The target was a bacterial Rieske domain-containing protein, or possibly one domain of it. Its binding site combined a strand surface with neighbouring proline-rich loops, and the binder was an antibody Fv with a heavy chain (HC) and a light chain (LC). All structures and binding effects described here were computed, and none was measured.

Target sequence: MTEEFIQVADITDIEINQSQSVSIEEVDILICNTDSGFFAVEDKCSHADIPLCGGQIVGNYITCPVHGAVFDLTDGSVQSPPAFEDLITFEIKIEGTSISVKKPF

Starting design: VH: EVQLVQSGAEVKKPGSSVKVSCKASGGSLSDYAISWVRQAPGQGLEWMGVIYPDYGYINYAQKFQGRVTITADESTSTAYMELSSLRSEDTAVYYCAREPYGGRGSDYWGQGTLVTVSS VL: NFMLTQPHSVSESPGKTVTISCTRSSGDGPLIGVQWYQQRPGSAPTTVIYENNKRPSGVPDRFSGSIDSSSNSASLTISGLKTEDEADYYCQSLDIPGKEWVFGGGTKLTVL

The two are predicted to dock like this:
Amino acid sequence: MTEEFIQVADITDIEINQSQSVSIEEVDILICNTDSGFFAVEDKCSHADIPLCGGQIVGNYITCPVHGAVFDLTDGSVQSPPAFEDLITFEIKIEGTSISVKKPF
Amino acid sequence: EVQLVQSGAEVKKPGSSVKVSCKASGGSLSDYAISWVRQAPGQGLEWMGVIYPDYGYINYAQKFQGRVTITADESTSTAYMELSSLRSEDTAVYYCAREPYGGRGSDYWGQGTLVTVSS
Amino acid sequence: NFMLTQPHSVSESPGKTVTISCTRSSGDGPLIGVQWYQQRPGSAPTTVIYENNKRPSGVPDRFSGSIDSSSNSASLTISGLKTEDEADYYCQSLDIPGKEWVFGGGTKLTVL
Repeated sequence: MTEEFIQVADITDIEINQSQSVSIEEVDILICNTDSGFFAVEDKCSHADIPLCGGQIVGNYITCPVHGAVFDLTDGSVQSPPAFEDLITFEIKIEGTSISVKKPF
Repeated sequence: EVQLVQSGAEVKKPGSSVKVSCKASGGSLSDYAISWVRQAPGQGLEWMGVIYPDYGYINYAQKFQGRVTITADESTSTAYMELSSLRSEDTAVYYCAREPYGGRGSDYWGQGTLVTVSS
Repeated sequence: NFMLTQPHSVSESPGKTVTISCTRSSGDGPLIGVQWYQQRPGSAPTTVIYENNKRPSGVPDRFSGSIDSSSNSASLTISGLKTEDEADYYCQSLDIPGKEWVFGGGTKLTVL
């Protein structure tokens, strides 16, 4: 129930089609820079307990670097096997160059 | 290393069904998807559908929806593709292929099964 | 529907470099999950590129794949062409809205 945002990254550190993993209270969050802007998703492929960090970003989609599952970064929705569950998404706020994520709990 | 061995060629009459088998050796189906691809004589490759046995996930190309059934038997490491209501344009070589995921660089294709549909 | 267009044929001399294009010519969505297959006459296809630009084990590094999202195209590049590279080549991409995989029409590579 908190509206608290925590600063986690800087837009200048994340090039377009790149991502950066950050942590808030043991939750790993992937900050993704796309053609459509920045998105934040759980840094964990829903197929397996492995990071999504380093996955290829094309448009607003990310491909799991290990198993090839595809996710829509705008809403976390799973797009292909072998994943079958959506990613958790996080609300972000950009002020100047600072990227902040709404505290997940 | 996984090898995919398919059942032998078949000659079928229009209106009948064919069931092609694809046995994976050197591993179980539990870590792999099996897809089915066909190629009519002198034509390109055509994706038919896929099964992920671990997850009970099956999906078909819209063109074949209602005529194709893909199944797997994990105890024999064998996938099956059944095509019903056969027509002459279904004459093709039918391939099974292991879908590349998990970073494997091995060849994942079966040898092909010729199905000939003629009256 | 989602369609992938390839040139019908390309030819080039041994030792040279060839690029085979694969363009989304209809449908919606980006090229994603692009695969490339080689098929010699009378043989089953084999995978030479998966996941846009990755090579299976045993495929020489003279085979490379790339995506150009600004033009909705993918390319297979074969450098140092050898006569054994003469084959048909197919691209494949995921049709995200359609939830199915789609092949391009194929390209016949002749090495002369």

Residues are numbered sequentially along each chain, rather than by an antibody scheme. Binder residues are marked HC or LC, and unmarked residues belong to the target. Each variant was made from, and compared with, the current lead, initially the starting design.

## Variant 1

HC tyrosine 55, which hydrogen-bonded to His47 and lay against Phe84, was changed to phenylalanine, and HC glycine 105, which had no stable contact, to aspartate. Predicted binding improved, and the variant became the current lead. HC Phe55 packed against His47, Pro82 and Phe84, while HC Asp105 found no partner. A nonpolar ring may suit this cluster of rings better, although the edits were not tested separately.

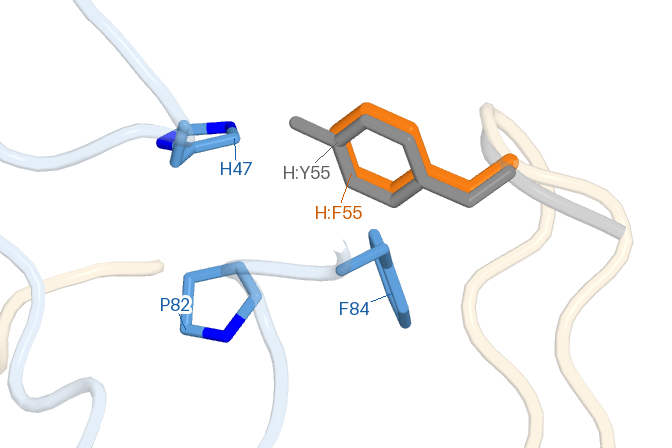
HC tyrosine 55 to phenylalanine beside His47, Pro82 and Phe84, with the old side chain gray, the new one orange and target residues blue. In every panel, a dashed line is a polar contact in that particular model; some don't hold up in repeat predictions, and the text doesn't count them.

## Variant 2

HC tyrosine 101, which touched His67 and Pro82, was changed to glycine, and LC isoleucine 96, which touched Tyr61 and Gln79, to leucine. The pair was computed to be unfavorable. LC Leu96 kept the same partners, but HC Gly101 lost contact, and hydrogen bonds from LC Glu51 and LC Asn53 to Gln56 disappeared. Removing the side chain that covered Pro82 probably contributed.

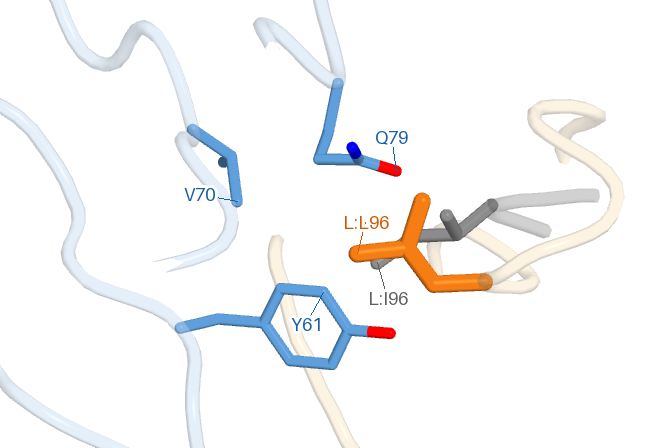
LC isoleucine 96 to leucine, with Tyr61, Val70 and Gln79.

## Variant 3

The edits were HC tyrosine 52 to valine and LC leucine 31 to phenylalanine. The tyrosine had rested on Pro81 and Pro82, while the leucine only grazed Val58. Predicted binding was greatly reduced. HC Val52 reached only Pro82, LC Phe31 made no lasting contact, and the antibody shifted, taking HC Tyr101 off Pro82. Aromatic rings stack well on prolines, and valine probably could not replace that surface.

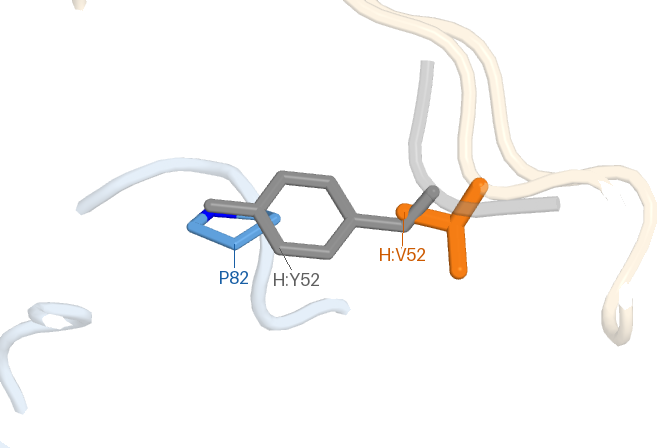
HC tyrosine 52 to valine near Pro82, with the old binder superposed on the new pose.

## Variant 4

HC tyrosine 57, on Pro81 and Phe84, and LC isoleucine 32, on Val58, Tyr61 and Val70, were both changed to phenylalanine. LC asparagine 52, hydrogen-bonded to Gln56, went to alanine, and LC leucine 94, which skimmed Val70, Gln79 and Ser80, to asparagine. The variant was predicted to bind much more weakly. In a shifted pose, HC Phe57 kept its partners, but LC Phe32 lost Val58, LC Ala52 scarcely reached Gln56 and LC Asn94 lost contact. LC Asn53 also released Gln56, so disruption around that glutamine was one plausible cause.

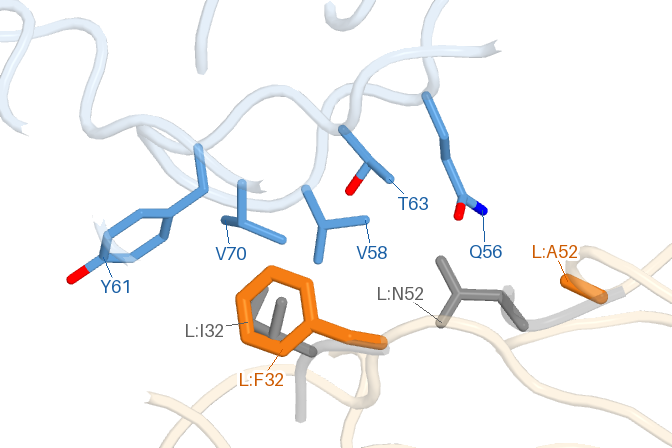
LC isoleucine 32 to phenylalanine and LC asparagine 52 to alanine, with Gln56, Val58, Tyr61 and Val70.

## Variant 5

HC tyrosine 52, on Pro81 and Pro82, was changed to glycine, and LC proline 30, on Val58, to leucine. The result was computed to be strongly unfavorable. The complex could not be modelled reliably, but losing both the aromatic surface and the proline's backbone rigidity may have been responsible.

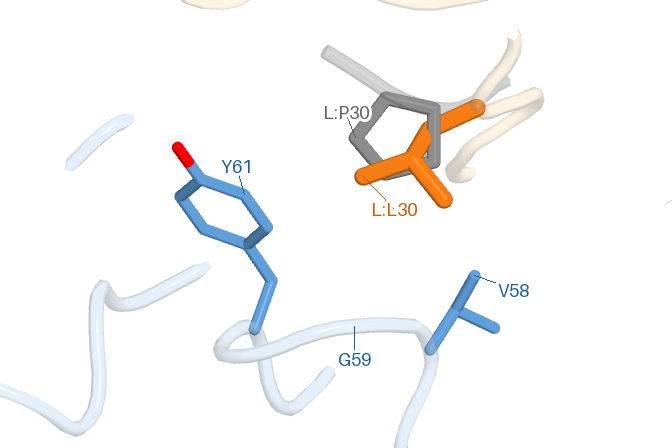
LC proline 30 to leucine, with Val58, Gly59 and Tyr61.

## Variant 6

LC isoleucine 32, on Val58, Tyr61 and Val70, was changed to leucine, and LC lysine 99, hydrogen-bonded to Gln79, to arginine. HC serine 28 and LC glycine 98, neither in steady contact, both went to threonine. Predicted binding was reduced. LC Leu32 lost Val70, while LC Arg99 packed against Gln79 and kept the bond to its backbone but not to its side chain. Either change in fit could have contributed.

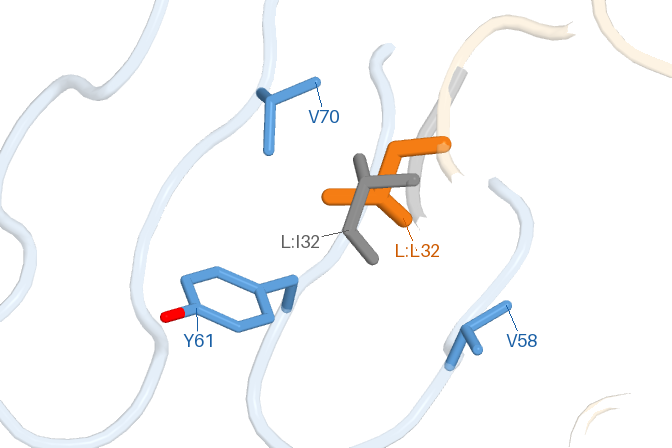
LC isoleucine 32 to leucine, with Val58, Tyr61 and Val70.

## Variant 7

HC phenylalanine 55, on His47, Pro82 and Phe84, and LC proline 30, on Val58, were both changed to tryptophan. LC glutamate 51, linked to Gln56 by a backbone hydrogen bond, went to tyrosine, and LC isoleucine 96, on Tyr61 and Gln79, to threonine. The combination was predicted to impair binding severely. No dependable pose emerged, perhaps because the larger rings crowded the interface.

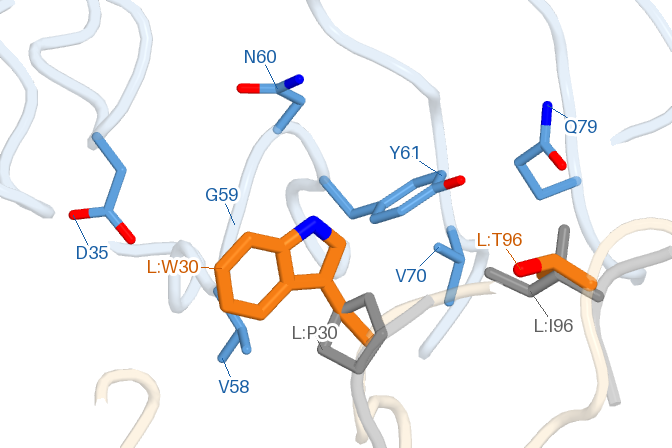
LC proline 30 to tryptophan and LC isoleucine 96 to threonine, with Val58, Tyr61, Val70 and Gln79.

## Variant 8

The edits were HC aspartate 31 to glycine and LC glycine 33 to asparagine, at positions lacking stable target contacts. The variant was predicted to bind more tightly and became the current lead. HC Gly31 remained out of contact, whereas LC Asn33 packed against Thr63 and hydrogen-bonded to it and to the Gly68 backbone. The likeliest explanation was that the added side chain engaged previously unused strand surface.

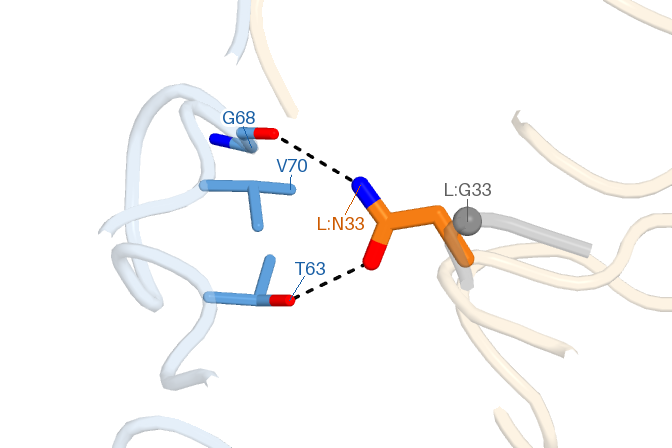
LC glycine 33 to asparagine, with Thr63, Gly68 and Val70.

## Variant 9

HC tyrosine 101, on Pro82, and LC asparagine 33, bonded to Thr63 and Gly68, were both changed to isoleucine. Predicted binding was essentially unchanged, and the current lead was retained. HC Ile101 still covered Pro82, LC Ile33 exchanged its polar contacts for packing against Val70, and HC Gly103 gained a main-chain hydrogen bond with Val66. These gains may have offset the lost bonds.

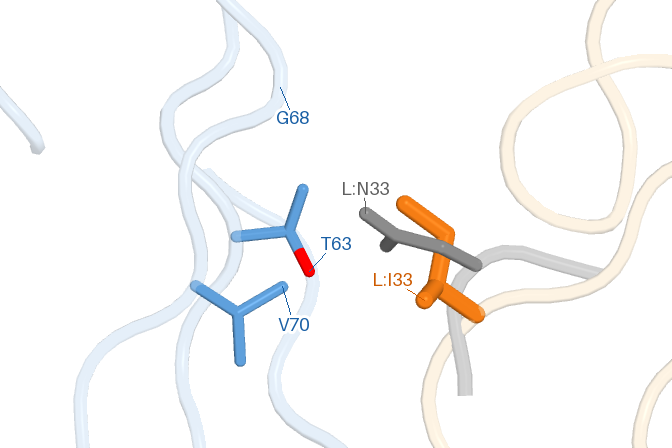
LC asparagine 33 to isoleucine, with Thr63, Gly68 and Val70.

## Variant 10

LC asparagine 52, bonded to Gln56, was changed to glutamate, and LC isoleucine 96, on Tyr61 and Gln79, to aspartate. Predicted binding was sharply reduced, and the antibody could not be placed with confidence. Burying a carboxylate is costly, which may have mattered most where a hydrophobic side chain had met Tyr61.

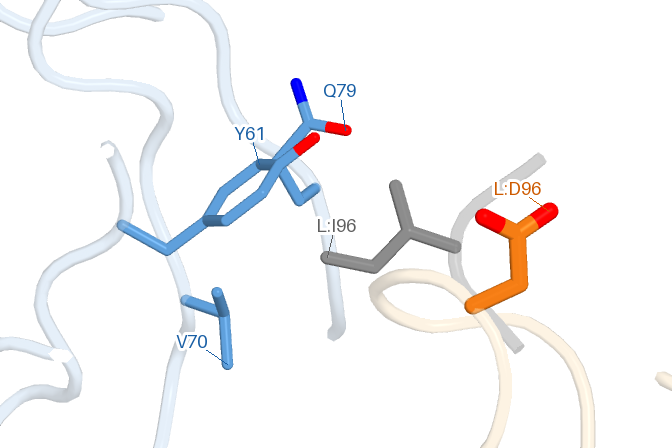
LC isoleucine 96 to aspartate, with Tyr61, Val70 and Gln79.

## Variant 11

LC isoleucine 32, now on Val58 and Tyr61, was changed to leucine, and LC asparagine 53, bonded to Gln56, to aspartate. These edits were predicted to impair binding. Both residues kept their partners and LC Leu32 added Val70, but LC Asn33 lost its Thr63 packing and Gly68 bond. The differently branched leucine may have disturbed its neighbour, although the new charge could also have mattered.

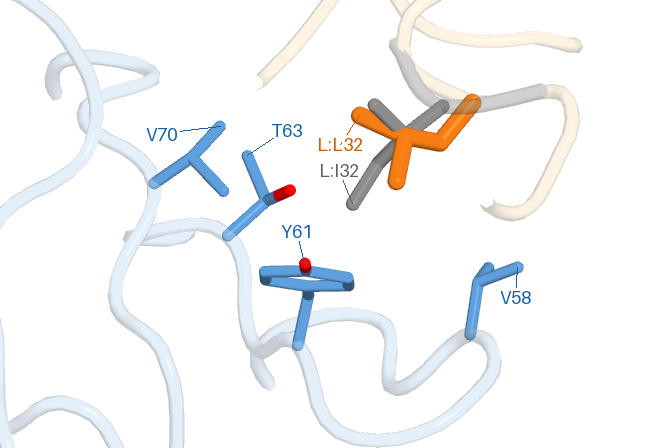
LC isoleucine 32 to leucine, with Val58, Tyr61, Thr63 and Val70.

## Variant 12

LC isoleucine 32 to leucine and LC asparagine 53 to aspartate were repeated with two reversions. HC phenylalanine 55, on His47, Pro82 and Phe84, returned to tyrosine, and LC asparagine 33, on Thr63 and Gly68, to glycine. This set was computed to be strongly unfavorable. HC Tyr55 regained its His47 bond but lost Pro82, LC Gly33 lost contact, and LC Glu51 released Gln56. The larger loss than in variant 11 suggested that HC Phe55, LC Asn33 or both were valuable.

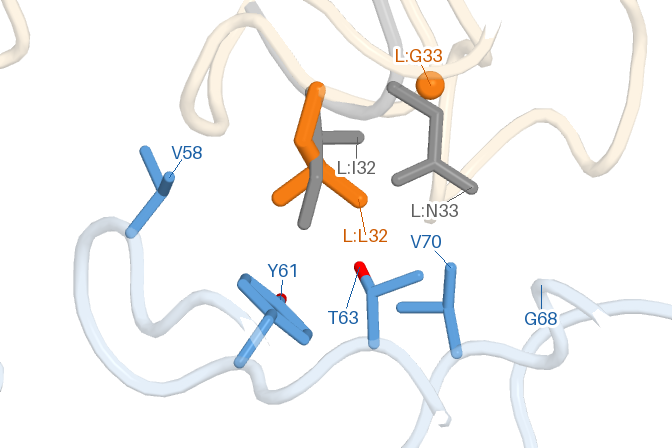
LC isoleucine 32 to leucine and LC asparagine 33 to glycine, with Val58, Tyr61, Thr63 and Gly68.

## Variant 13

HC phenylalanine 55, on His47, Pro82 and Phe84, was changed to asparagine, and LC asparagine 52, bonded to Gln56, to leucine. The variant was predicted to bind more weakly. HC Asn55 touched only Phe84, LC Leu52 met Gln56 without bonding, and LC Asn33 lost Thr63. Each edit appeared mismatched, placing an amide among rings and a hydrocarbon against a polar partner.

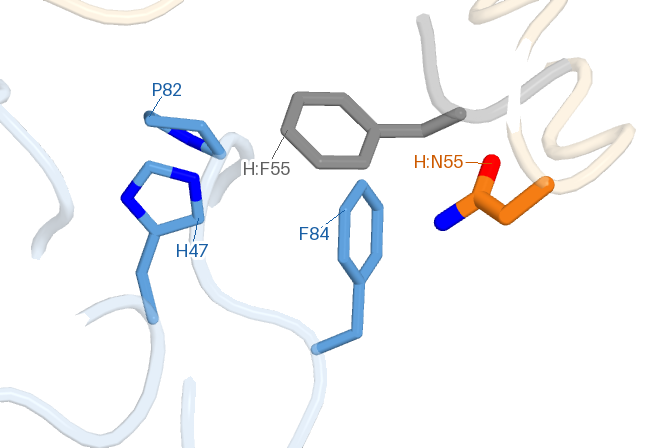
HC phenylalanine 55 to asparagine, with His47, Pro82 and Phe84.

## Variant 14

HC phenylalanine 55, in the same ring cluster, was changed to isoleucine, and LC asparagine 53, bonded to Gln56, to leucine. Predicted binding was reduced. HC Ile55 retained only Pro82, HC Tyr57 lost Phe84, and LC Leu53 merely packed against Gln56. Hydrophobicity alone may not have replaced the flat ring, though the lost hydrogen bond offered another explanation.

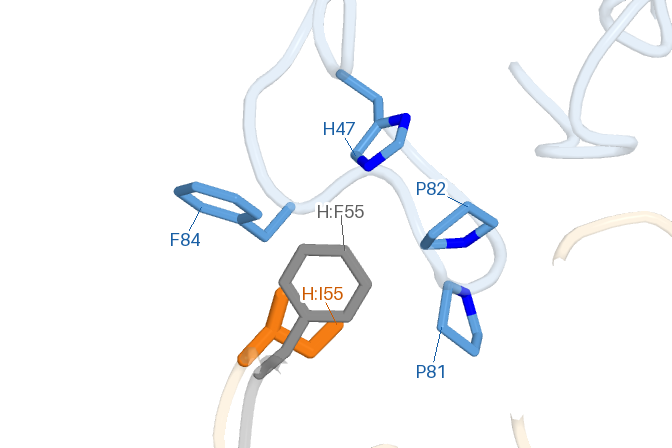
HC phenylalanine 55 to isoleucine, with His47, Pro81, Pro82 and Phe84.

## Variant 15

HC tyrosine 101, on Pro82, was changed to phenylalanine, and LC isoleucine 32, on Val58 and Tyr61, to tryptophan. Much weaker binding was predicted, with no trustworthy model of the complex. Since HC 101 had accommodated isoleucine in variant 9, the bulky tryptophan was the likelier cause.

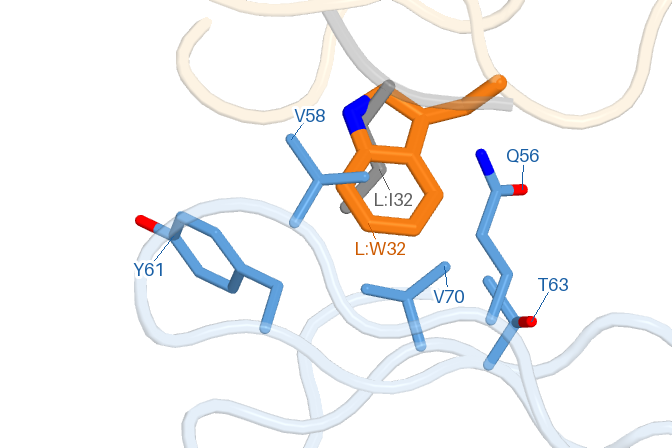
LC isoleucine 32 to tryptophan, with Gln56, Val58, Tyr61, Thr63 and Val70.

## Variant 16

HC tyrosine 57, on Pro81 and Phe84, was changed to methionine, and LC proline 30, on Val58 and Tyr61, to tyrosine. The pair was predicted to impair binding greatly. HC Met57 traded Pro81 for Pro82, LC Tyr30 added Gly59, and LC Asn33 no longer packed against Thr63. These modest contact changes did not explain so large a loss.

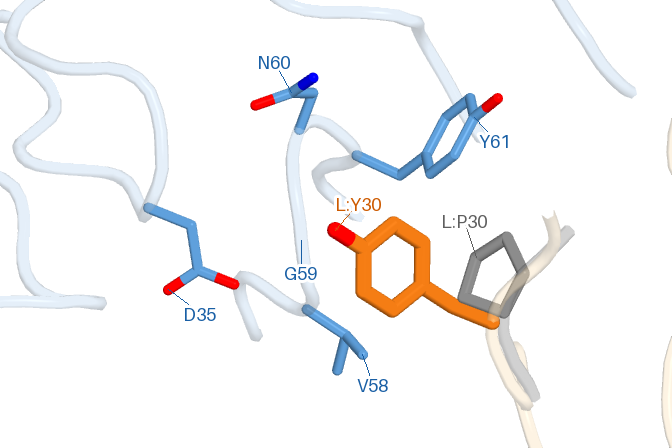
LC proline 30 to tyrosine, with Val58, Gly59 and Tyr61.

## Variant 17

HC tyrosine 52, on Pro81, was changed to leucine, and HC phenylalanine 55, on His47, Pro82 and Phe84, to valine. HC glycine 102, which brushed Val66 and His67, went to asparagine, and LC glutamate 51, with its backbone bond to Gln56, to serine. Predicted binding was greatly reduced. HC Leu52 reached Pro81 and Pro82, and HC Asn102 stayed marginal, but HC Val55 kept only Phe84, LC Ser51 hardly met Gln56, and LC Asn33 lost its Thr63 bond. Losses on both chains probably accumulated.

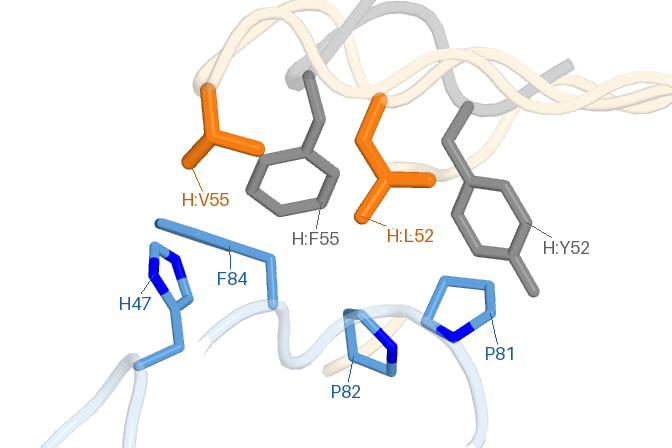
HC phenylalanine 55 to valine and HC tyrosine 52 to leucine, with His47, Pro81, Pro82 and Phe84.

## Variant 18

The edits were HC serine 28 to threonine, LC aspartate 28 to serine, LC proline 97 to serine and LC glycine 98 to threonine. None of the old residues touched the target consistently. Predicted binding improved, and the variant became the current lead. The new residues also stayed out of contact, although LC Lys99 gained packing against Gln79. Its loop may have settled differently, but the contacts offered little explanation.

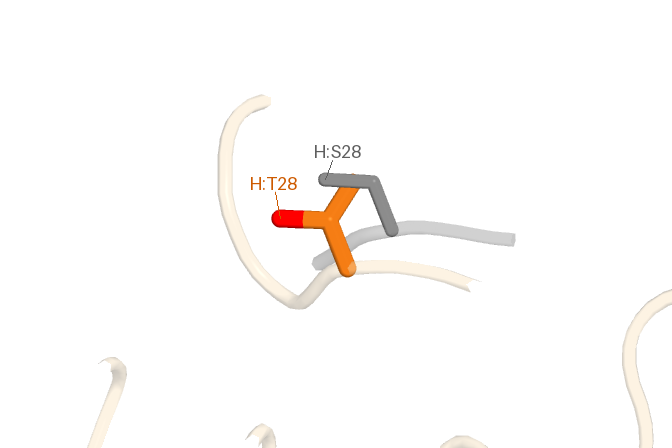
HC serine 28 to threonine, with no target residue close enough to be drawn.

## The resulting design

Variant 18 was the best design overall, carrying its own edits and those of variants 1 and 8. It was predicted to bind far more tightly than the starting design, with a confidently modelled interface.

Final design: VH: EVQLVQSGAEVKKPGSSVKVSCKASGGTLSGYAISWVRQAPGQGLEWMGVIYPDFGYINYAQKFQGRVTITADESTSTAYMELSSLRSEDTAVYYCAREPYGGRDSDYWGQGTLVTVSS VL: NFMLTQPHSVSESPGKTVTISCTRSSGSGPLINVQWYQQRPGSAPTTVIYENNKRPSGVPDRFSGSIDSSSNSASLTISGLKTEDEADYYCQSLDISTKEWVFGGGTKLTVL

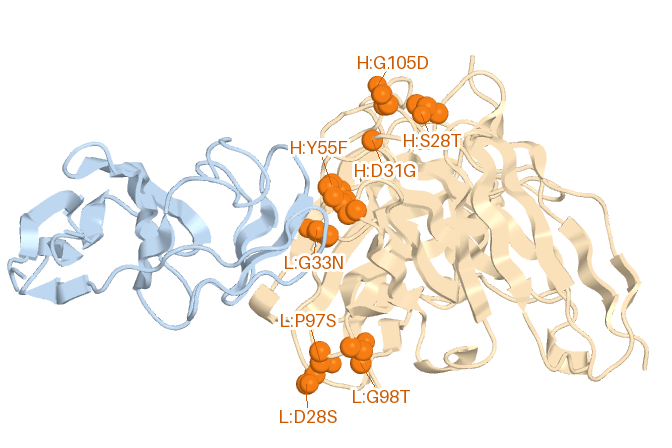
The final complex, with the target pale blue, the binder pale orange and side chains that differ from the start as orange spheres.

On the target's loops, the predictions favored aromatic side chains: HC Tyr52 on Pro81, HC Tyr57 on Pro81 and Phe84, and HC Phe55 among His47, Pro82 and Phe84. HC 101 appeared to need enough side chain to cover Pro82, which tyrosine or isoleucine supplied.

Around Val58, Tyr61 and Val70, they favored the compact hydrophobic residues LC Pro30, LC Ile32 and LC Ile96. LC 33 seemed best served by a side chain reaching the target, either asparagine at Thr63 and Gly68 or possibly isoleucine at Val70. Hydrogen bonds completed the interface, with LC Glu51, LC Asn52 and LC Asn53 at Gln56, LC Lys99 at Gln79, and LC Lys54 and HC Gly102 at the backbones of Pro65 and Val66, respectively.

Because every variant combined edits, these preferences remained inferences. The predictions disfavored designs that replaced the rings at HC 52, 55 or 57 with nonaromatic side chains, enlarged or reshaped LC 30 or 32, put polar or charged residues at LC 96, or gave up the amides facing Gln56.